The target is a bacterial aminoglycoside phosphotransferase domain-containing protein.

Target sequence: MKMNFEQIKAAFDQETAQRKLVRKRDEIPMAFEDITTDWLDDVLGAKANGSTVTGFTLGPEDEGTSSRRRIEIQYSSEQHTLPSSVFCKATFTLPSRCLLGMNGAIEGEVKFYNIVRPQLDIEAPTARFANFNPNTLNSIVMLDDMTGSVTFSDHTTVITEQLAKEQLGILAKLHGKYYQSAALQGELSYLNTWSDFFTITANEAGFGPQADIGFREAKEVIPANLFKKADQIWPATLASVNAHKSLPHTVVHSDVHLKNWYITADKHMGLSDWQCMCVGHWGRDLAYVLSTSLTIGDRRAWEKDLIQYYLKELKANGGPDTPFGDAWNYYRQNLFGALAWWTPVLSPNPDVPDMQPRDTSLEFISRMTHAIDDTQALDSL

Starting minibinder sequence: DKEDLIELFKFFRKQPLHDRVVMLRFFKQLYGDDPEAVEEVEELLFSGKYSYDESVERFKEIIS

Folding the sequences together gives this model.
């Protein structure tokens, strides 16, 4: 950890004492009320697009892990391609800087939009502006406003075989683009590896005991034969993470569960929530997308054909020529890392709220554990 | 400042478990000389034994 709490607090207090209206793109506001038409003009490049910003309206406040707000923008001319509204995410508050600055999500999200996103021809959110100050951990990301134009998936969303191929195509473009790329030691060298992130987090947070508790809490949705092997699940998870370290690296999204996908008005899949982007093997994303997006029946029917489709697309986009047998083994191994984020979120204590909706958690655990059982994934380690 | 730490603990107690590790790291930086206190805070964050309100009150006691 590069900054401690006292350093973050001191930087925050100094910025607060110097708080001002922002007017130029290299200034990050401390609140949405600090934004001016000059600043919006500069960050949007309005003059280069034949217009100027003449006013704006702030939408409702939405404070959570980050500060979020819509901005509706008025221009001097209608002869332009500039957005009428944008959606902003920012780390204005001390707690948001402490969390998102220190878990790497701020730098990860800003650099995704500035470095990685422009290199990818995929359906994903697009930033008009993104900036981060590493000395204060303040940040702002200004996204195209997708309100009303997309529908986000949840565990009840039915994914057709064609939509699953679109998900895999998006991932193949990402994974192929950065497969063993020099960028991983260059402009993307700030990224953690999946294996290091998991190992450090799991050890410090005590995920082993909590994952075991959650696995047993989910008994009713887990295949009986796999539940008899409950004591083997966490050791297999650790073994799979260790095996992952030695595999060839690319950039992975790492959090591709079905709830992070959306469907456009013209019925195409898009991938959101890129703050967990890291360096790892593509098997992480492959296992996670298939084992959460598809019903058990559809996965049984399609998974081998979909993996073959993914491998073809991966090669076409700059990735390796991978024999199916090797990919099948990587797929099976990475099912444990996918499950590992969902079992710790279930609590048997009624006074401790689940970190995700319980019905979502149980549906994904059901799909992932049936995949582990159906493919005999324990034998892949 | 203890009041800032209490507000930070409240924030992190509402976060997913993997994010709570950041709070534990900060606490170790400030109170690492007291391994018993560190162990107690770790339990408040990760064990699942305490409600939100119970965890906050116990945290206040630990840093008092």
């Amino acid at each position: 950890m590069k900054m401690n709490f006292e350093q973050i607090k001191a930087a925050f207090d100094q910025e607060t004492a110097q708080r001002k209206l922002v007017r130029k793109r290299d200034e990050i506001p401390m609140a949405f009320e600090d934004i001016t038409t000059d600043w919006l003009d500069d960050v949007l490049g309005a003059k280069a697009n034949g217009s100027t910003v003449t006013g704006f309206t702030l939408g409702p406040e939405d404070e959570g892990t980050s500060s979020r707000r819509r901005i509706e923008i008025q221009y001097s001319s209608e002869q332009h391609t500039l957005p009428s509204s944008v959606f902003c995410k920012a780390t204005f508050t001390l707690p948001s800087r402490c969390l998102l600055g220190m878990n790497g999500a701020i730098e990860g999200e800003v650099k995704f939009y500035n470095i990685v996103r422009p290199q990818l021809d995929i359906e994903a959110p697009t930033a008009r502006f993104a900036n981060f100050n590493p000395n204060t951990l303040n940040s702002i990301v200004m996204l195209d406003d997708m309100t009303g134009s997309v529908t986000f998936s949840d565990h009840t969303t039915v994914i057709t075989e064609q939509l699953a191929k679109e998900q895999l195509g998006i991932l193949a473009k990402l994974h192929g683009k950065y497969y063993q790329s020099a960028a991983l030691q260059g402009e993307l060298s700030y990224l953690n590896t999946w294996s290091d992130f998991f190992t450090i987090t799991a050890n410090e947070a005590g995920f082993g005991p909590q994952a075991d508790i959650g696995f047993r809490e989910a008994k009713e949705v887990i295949p009986a034969n796999l539940f008899k092997k409950a004591d083997q699940i966490w050791p297999a998870t650790l073994a799979s993470v260790n095996a992952h370290k030695s595999l060839p690296h690319t950039v992975v999204h790492s959090d591709v569960h079905l709830k992070n996908w959306y469907i456009t008005a013209d019925k195409h899949m898009g991938l959101s929530d890129w703050q967990c982007m890291c360096v790892g093997h593509w098997g992480r994303d492959l296992a996670y997308v298939l084992s959460t997006s598809l019903t058990i029946g559809d996965r049984r029917a399609w998974e081998k054909d979909l993996i073959q489709y993914y491998l073809k697309e991966l090669k076409a986009n700059g990735g390796p020529d991978t024999p199916f047998g090797d990919a099948w083994n990587y797929y099976r191994q990475n099912l444990f890392g996918a499950l590992a984020w969902w079992t710790p979120v279930l609590s048997p204590n009624p006074d401790v709220p689940d970190m995700q909706p319980r019905d979502t958690s149980l549906e994904f655990i059901s799909r992932m554990t049936h995949a582990i059982d159906d493919t005999q994934a324990l034998d892949s380690l | 400042d203890k009041e800032d730490l209490i507000e930070l603990f409240k924030f992190f107690r509402k976060q997913p478990l993997h994010d709570r590790v950041v709070m534990l790291r900060f606490f170790k930086q400030l109170y690492g000389d007291d391994p018993e206190a560190v162990e107690e805070v770790e339990e408040l964050l990760f064990s699942g034994k305490y409600s939100y309100d119970e965890s906050v009150e116990r945290f206040k006691e630990i840093i008092s």

All structures are predicted, and each outcome comes from comparing how the modelled interfaces score, so nothing here is measured.

What happens when the binder receives L5P, P16Y and L30I, at positions that rest against target F5, M355 and E6, respectively?

Predicted binding is weaker, so the starting design remains the baseline, the best design so far, on which the next mutant is built. Y16 keeps target M355 and hydrogen bonds to Q356, while I30 shifts to target F5. P5 has no steady contact, and proline may disturb the first helix, although its effect is not isolated.

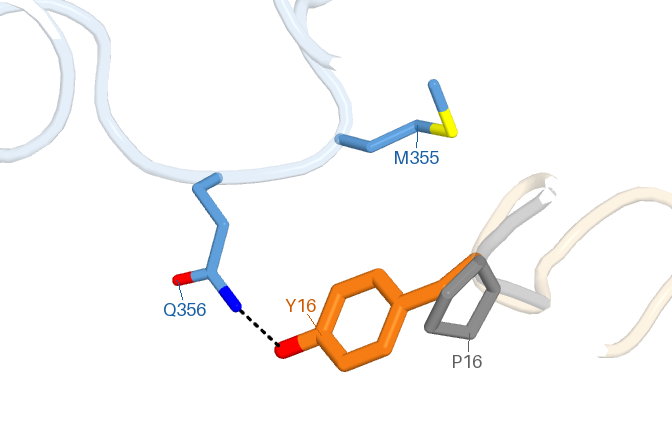
P16Y beside target M355 and Q356, with the old side chain gray, the new one orange and target residues blue. Dashes in these pictures mark polar contacts in a single prediction; the discussion ignores those that don't recur across predictions.

How does D1M fare, replacing a binder residue with no steady hold on the target?

This mutant is far superior by the score and becomes the baseline. M1 lies against target F5, probably extending the hydrophobic cluster that binder L5, L8 and F26 form around that ring.

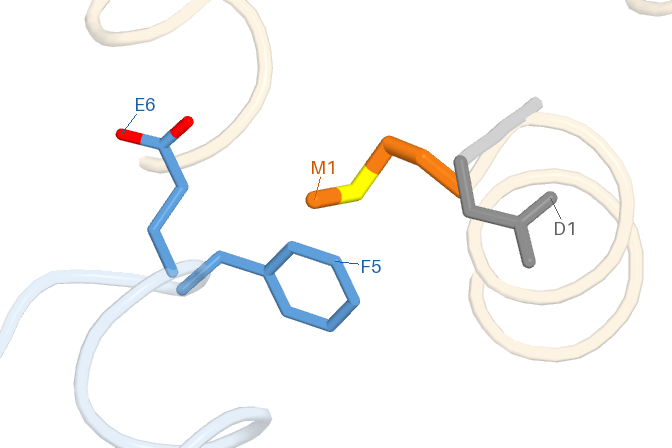
D1M with target F5 and E6.

Binder D4, in the first helix, forms a salt bridge with target K9. What does D4R do?

The replacement is computed to be unfavorable and is dropped. R4 forms a salt bridge with target D13 and touches K9, F12 and L94. Placing a positive charge beside target K9 may cost more than these contacts return.

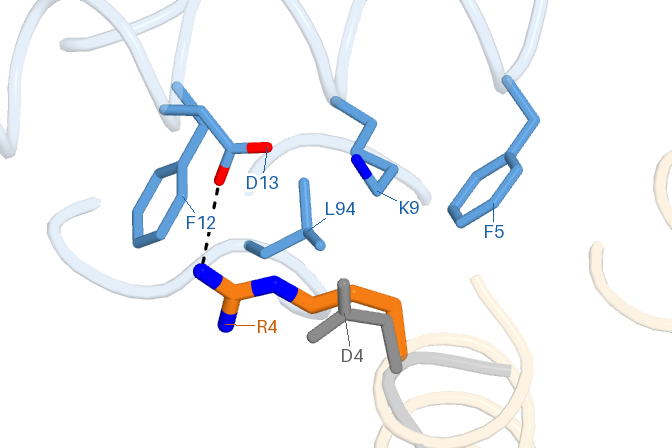
D4R with target F5, K9, F12, D13 and L94.

What about L8A, F11W and F46W together? Binder L8 sits against target F5, P95 and C98, F11 against target T65, P95 and L99, and F46 against target A205.

Predicted binding is far weaker, and the binder cannot be placed with confidence. Alanine may leave a cavity and the tryptophans may crowd the interface, but there are no reliable contacts to distinguish these explanations.

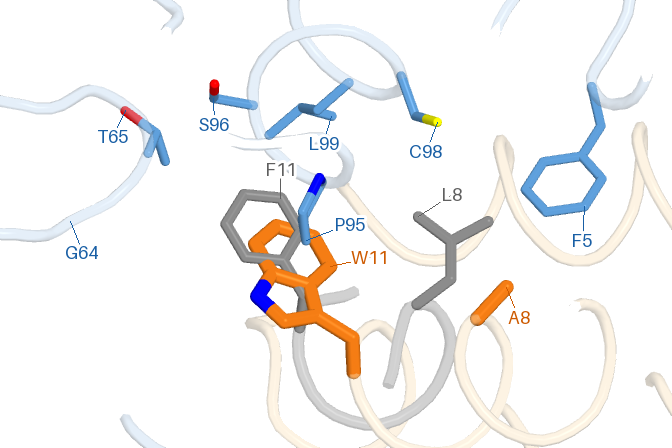
L8A and F11W with target F5, T65, P95, C98 and L99.

How does the baseline respond to H18Y, D19T and F46M? In the binder's second helix, H18 touches target T201, F207 and W341, while D19 touches target L99 and hydrogen bonds to N103. F46, in the third helix, meets target A205.

The mutant is inferior by the score. Y18 retains target F207 and W341, T19 retains L99, and M46 adds F207 and Q210. Losing the target T201 and N103 contacts could contribute, though no single replacement can be blamed.

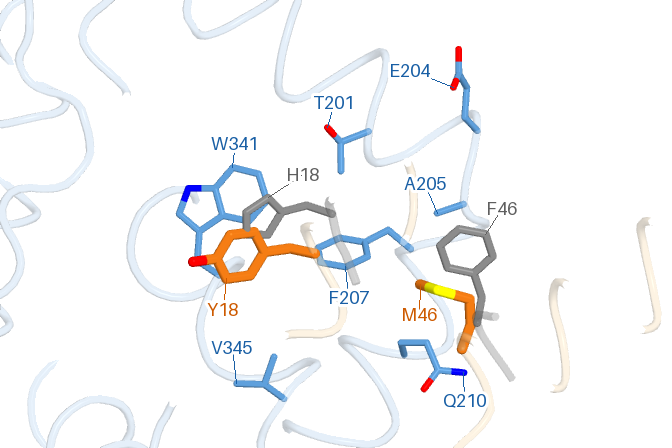
H18Y and F46M with target T201, A205, F207, Q210 and W341.

What follows from K14G, L17V and D19L? Binder K14 has no steady partner, L17 leans on target Q210, and D19 engages target L99 and N103.

The combination is computed to be unfavorable. G14 gains no steady contact, V17 moves to target F207, and L19 keeps L99 without the N103 hydrogen bond. That loss, or glycine loosening the first helix, may be responsible.

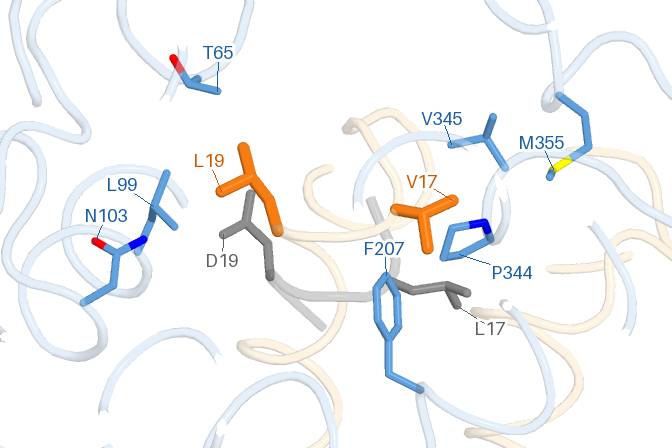
L17V and D19L with target L99, N103, F207 and P344.

Binder L17 contacts target Q210, Q29 contacts target N4, and the loop residue S51 just grazes target D351. What do L17G, Q29H and S51K bring?

By the score, this mutant is far inferior. No dependable binding arrangement emerges, so contacts cannot explain the result. Glycine might destabilize the start of the second helix.

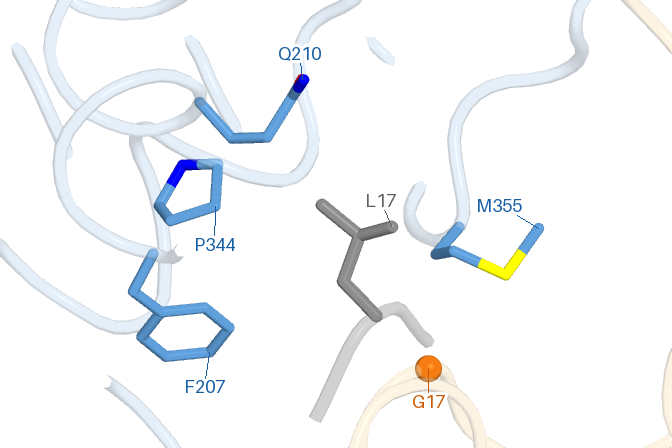
L17G, laid onto the earlier design's pose, with target F207, Q210, P344 and M355.

And S51E alone, at that same binder position on the fringe of target D351?

Predicted binding is much weaker, again with the binder's placement uncertain. Repulsion from target D351 is plausible. However, the mutant containing the oppositely charged K51 also fares badly, so this loop may simply suit a small residue.

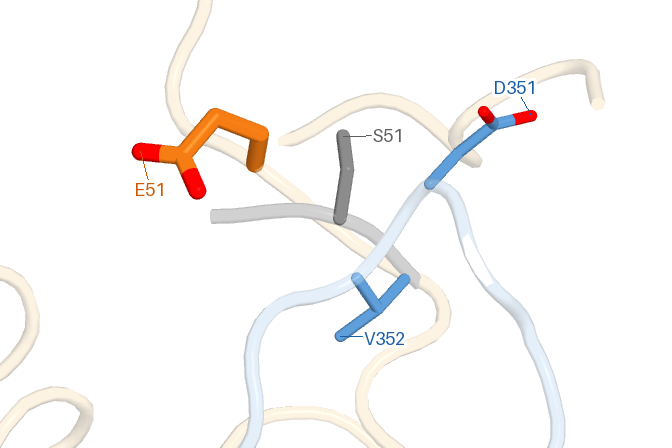
S51E with target D351 and V352.

What does L17H do, exchanging the binder leucine next to target Q210 for a more polar ring?

The score is essentially unchanged, and the baseline keeps leucine. H17 touches and hydrogen bonds to target N349, apparently trading one contact for another of similar worth.

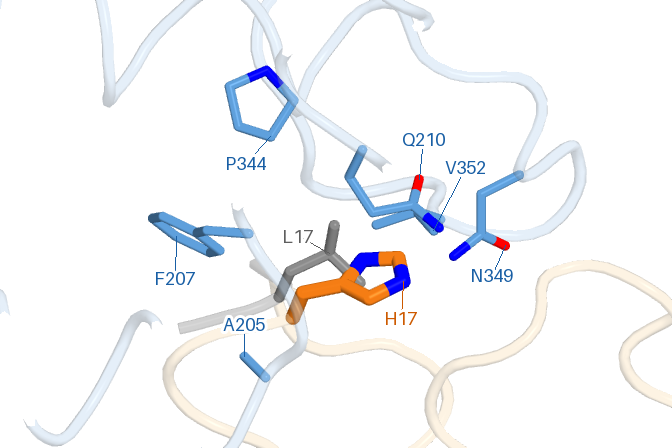
L17H with target F207, Q210, P344 and N349.

How do Q15L, D19K and F26I work together? Binder Q15, in a loop, hydrogen bonds to target T65, D19 does so to target N103, and both touch L99. Binder F26 spans target N4, F5, I8, C98 and M102.

Predicted binding is stronger, and all three enter the baseline. L15 rests on target L99, K19 on L99 and M355, and I26 on F5, C98 and M102. Binder Q29 also gains a hydrogen bond to the backbone of target F5. Aliphatic side chains may fit this largely nonpolar patch well enough to offset the lost hydrogen bonds, but the credit belongs to the set.

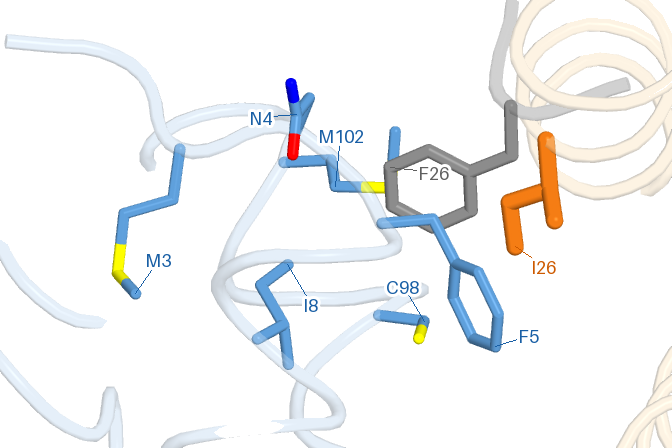
F26I with target N4, F5, I8, C98 and M102.

What comes of R13M, K19D and E61K? Binder R13 only brushes target N349, D351 and V352, K19 touches target L99 and M355, and E61, in the fourth helix, has no steady contact.

The set is computed to be favorable and is carried forward. M13 skims target N349 and V352, the restored D19 touches L99, and K61 still lacks a steady partner. Elsewhere, binder L8, K14 and H18 gain target C98, V352 and W341, respectively. The replaced residues' own contacts explain little, so a subtle change in seating may be involved.

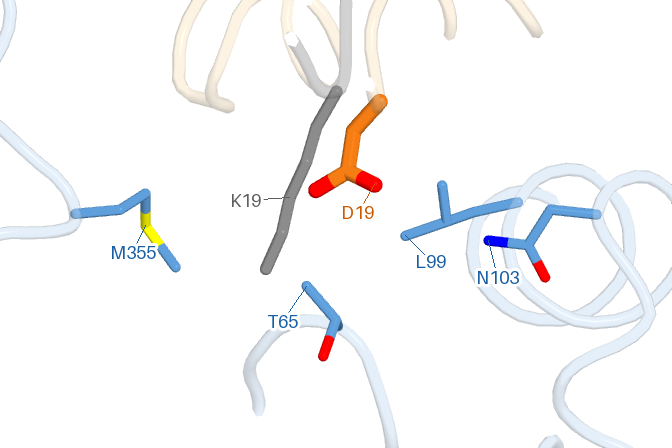
K19D with target T65, L99, N103 and M355.

What if this baseline takes L8Y, L17D and G48I? Binder L8 nestles among target F5, P95 and C98, L17 meets target Q210, and G48 scarcely reaches target N349.

The result is far inferior by the score. Y8 exchanges target C98 for L94, D17 only grazes F207 and P344, and I48 touches S347. Binder R20 loses its hydrogen bond to target N349. Tyrosine may be too bulky for its site, and aspartate poorly suited to nonpolar neighbors.

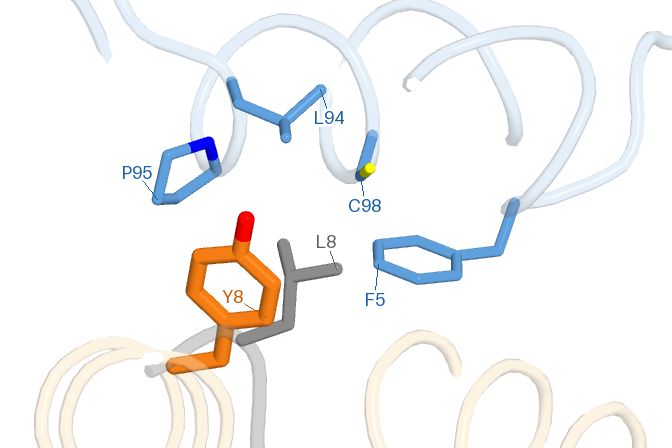
L8Y with target F5, L94, P95 and C98.

Binder F11 covers target T65, P95 and L99, H18 lies on target F207 and W341, and S47 brushes target Q210. Where do F11K, H18V and S47T lead?

They are computed to be strongly unfavorable. K11 keeps target P95 and hydrogen bonds to the G64 backbone but gives up T65 and L99. V18 and T47 keep their predecessors' partners, making lost aromatic packing at position 11 a likely, though unproven, cause.

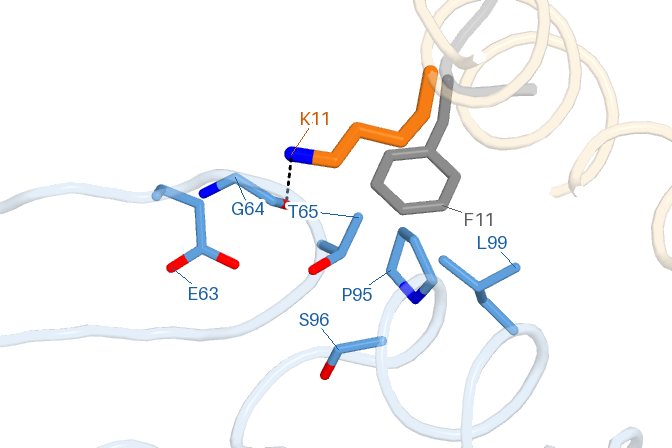
F11K with target G64, T65, P95 and L99.

What is the effect of L8I, P16L and Q29M? Binder L8 touches target F5, P95 and C98, P16 touches target M355, and Q29 meets target N4 while hydrogen bonding to the F5 backbone.

Predicted binding is weaker, and the baseline stands. I8 swaps target C98 for L94, L16 moves to Q356, and M29 keeps N4 without the hydrogen bond. Binder R20 and Y52 also lose hydrogen bonds to target N349 and D351. Altered side-chain shapes may unsettle these polar contacts.

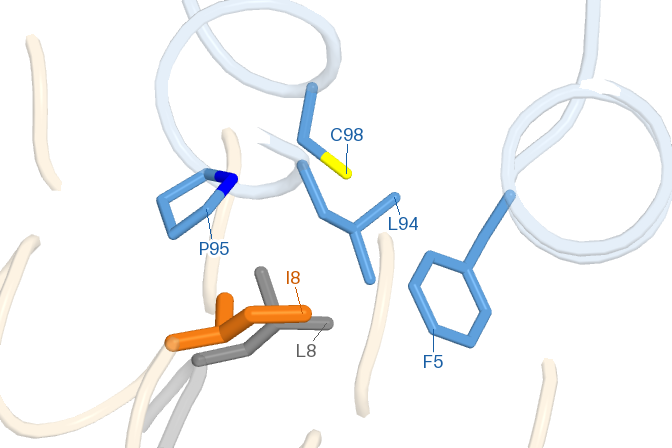
L8I with target F5, L94, P95 and C98.

Which design comes out best overall?

It carries D1M, R13M, Q15L, F26I and E61K, has a confidently modelled interface, and is far superior to the start by the score.

Its sequence is: MKEDLIELFKFFMKLPLHDRVVMLRIFKQLYGDDPEAVEEVEELLFSGKYSYDESVERFKKIIS

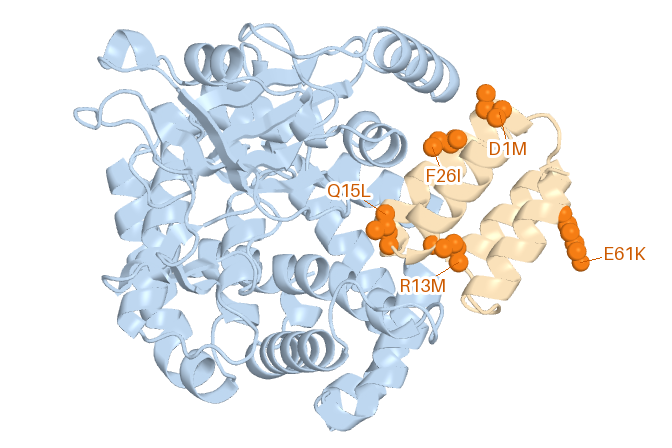
The final complex, with the target pale blue, the binder pale orange and side chains that differ from the start as orange spheres.

What does this target want from a binder?

The predictions favor hydrophobic coverage of target F5, P95, C98, L99 and M102, supplied by binder M1, L5, L8, F11, F12, L15, V22 and I26. Only methionine at position 1 shows a gain in isolation. Binder H18 and F46 cover a second patch at target F207, W341 and A205, while position 17 accepts leucine or histidine. Around these patches, the favored design pairs acidic binder D4 with target K9 and basic R25 with target E204, and uses binder R20 and Q29 for hydrogen bonds.

The predictions argue directly against arginine at binder position 4 and glutamate at 51. With less certainty, because the replacements come in groups, they discourage changing L8, F11, P16, H18 or F46, and putting proline or glycine into the helices.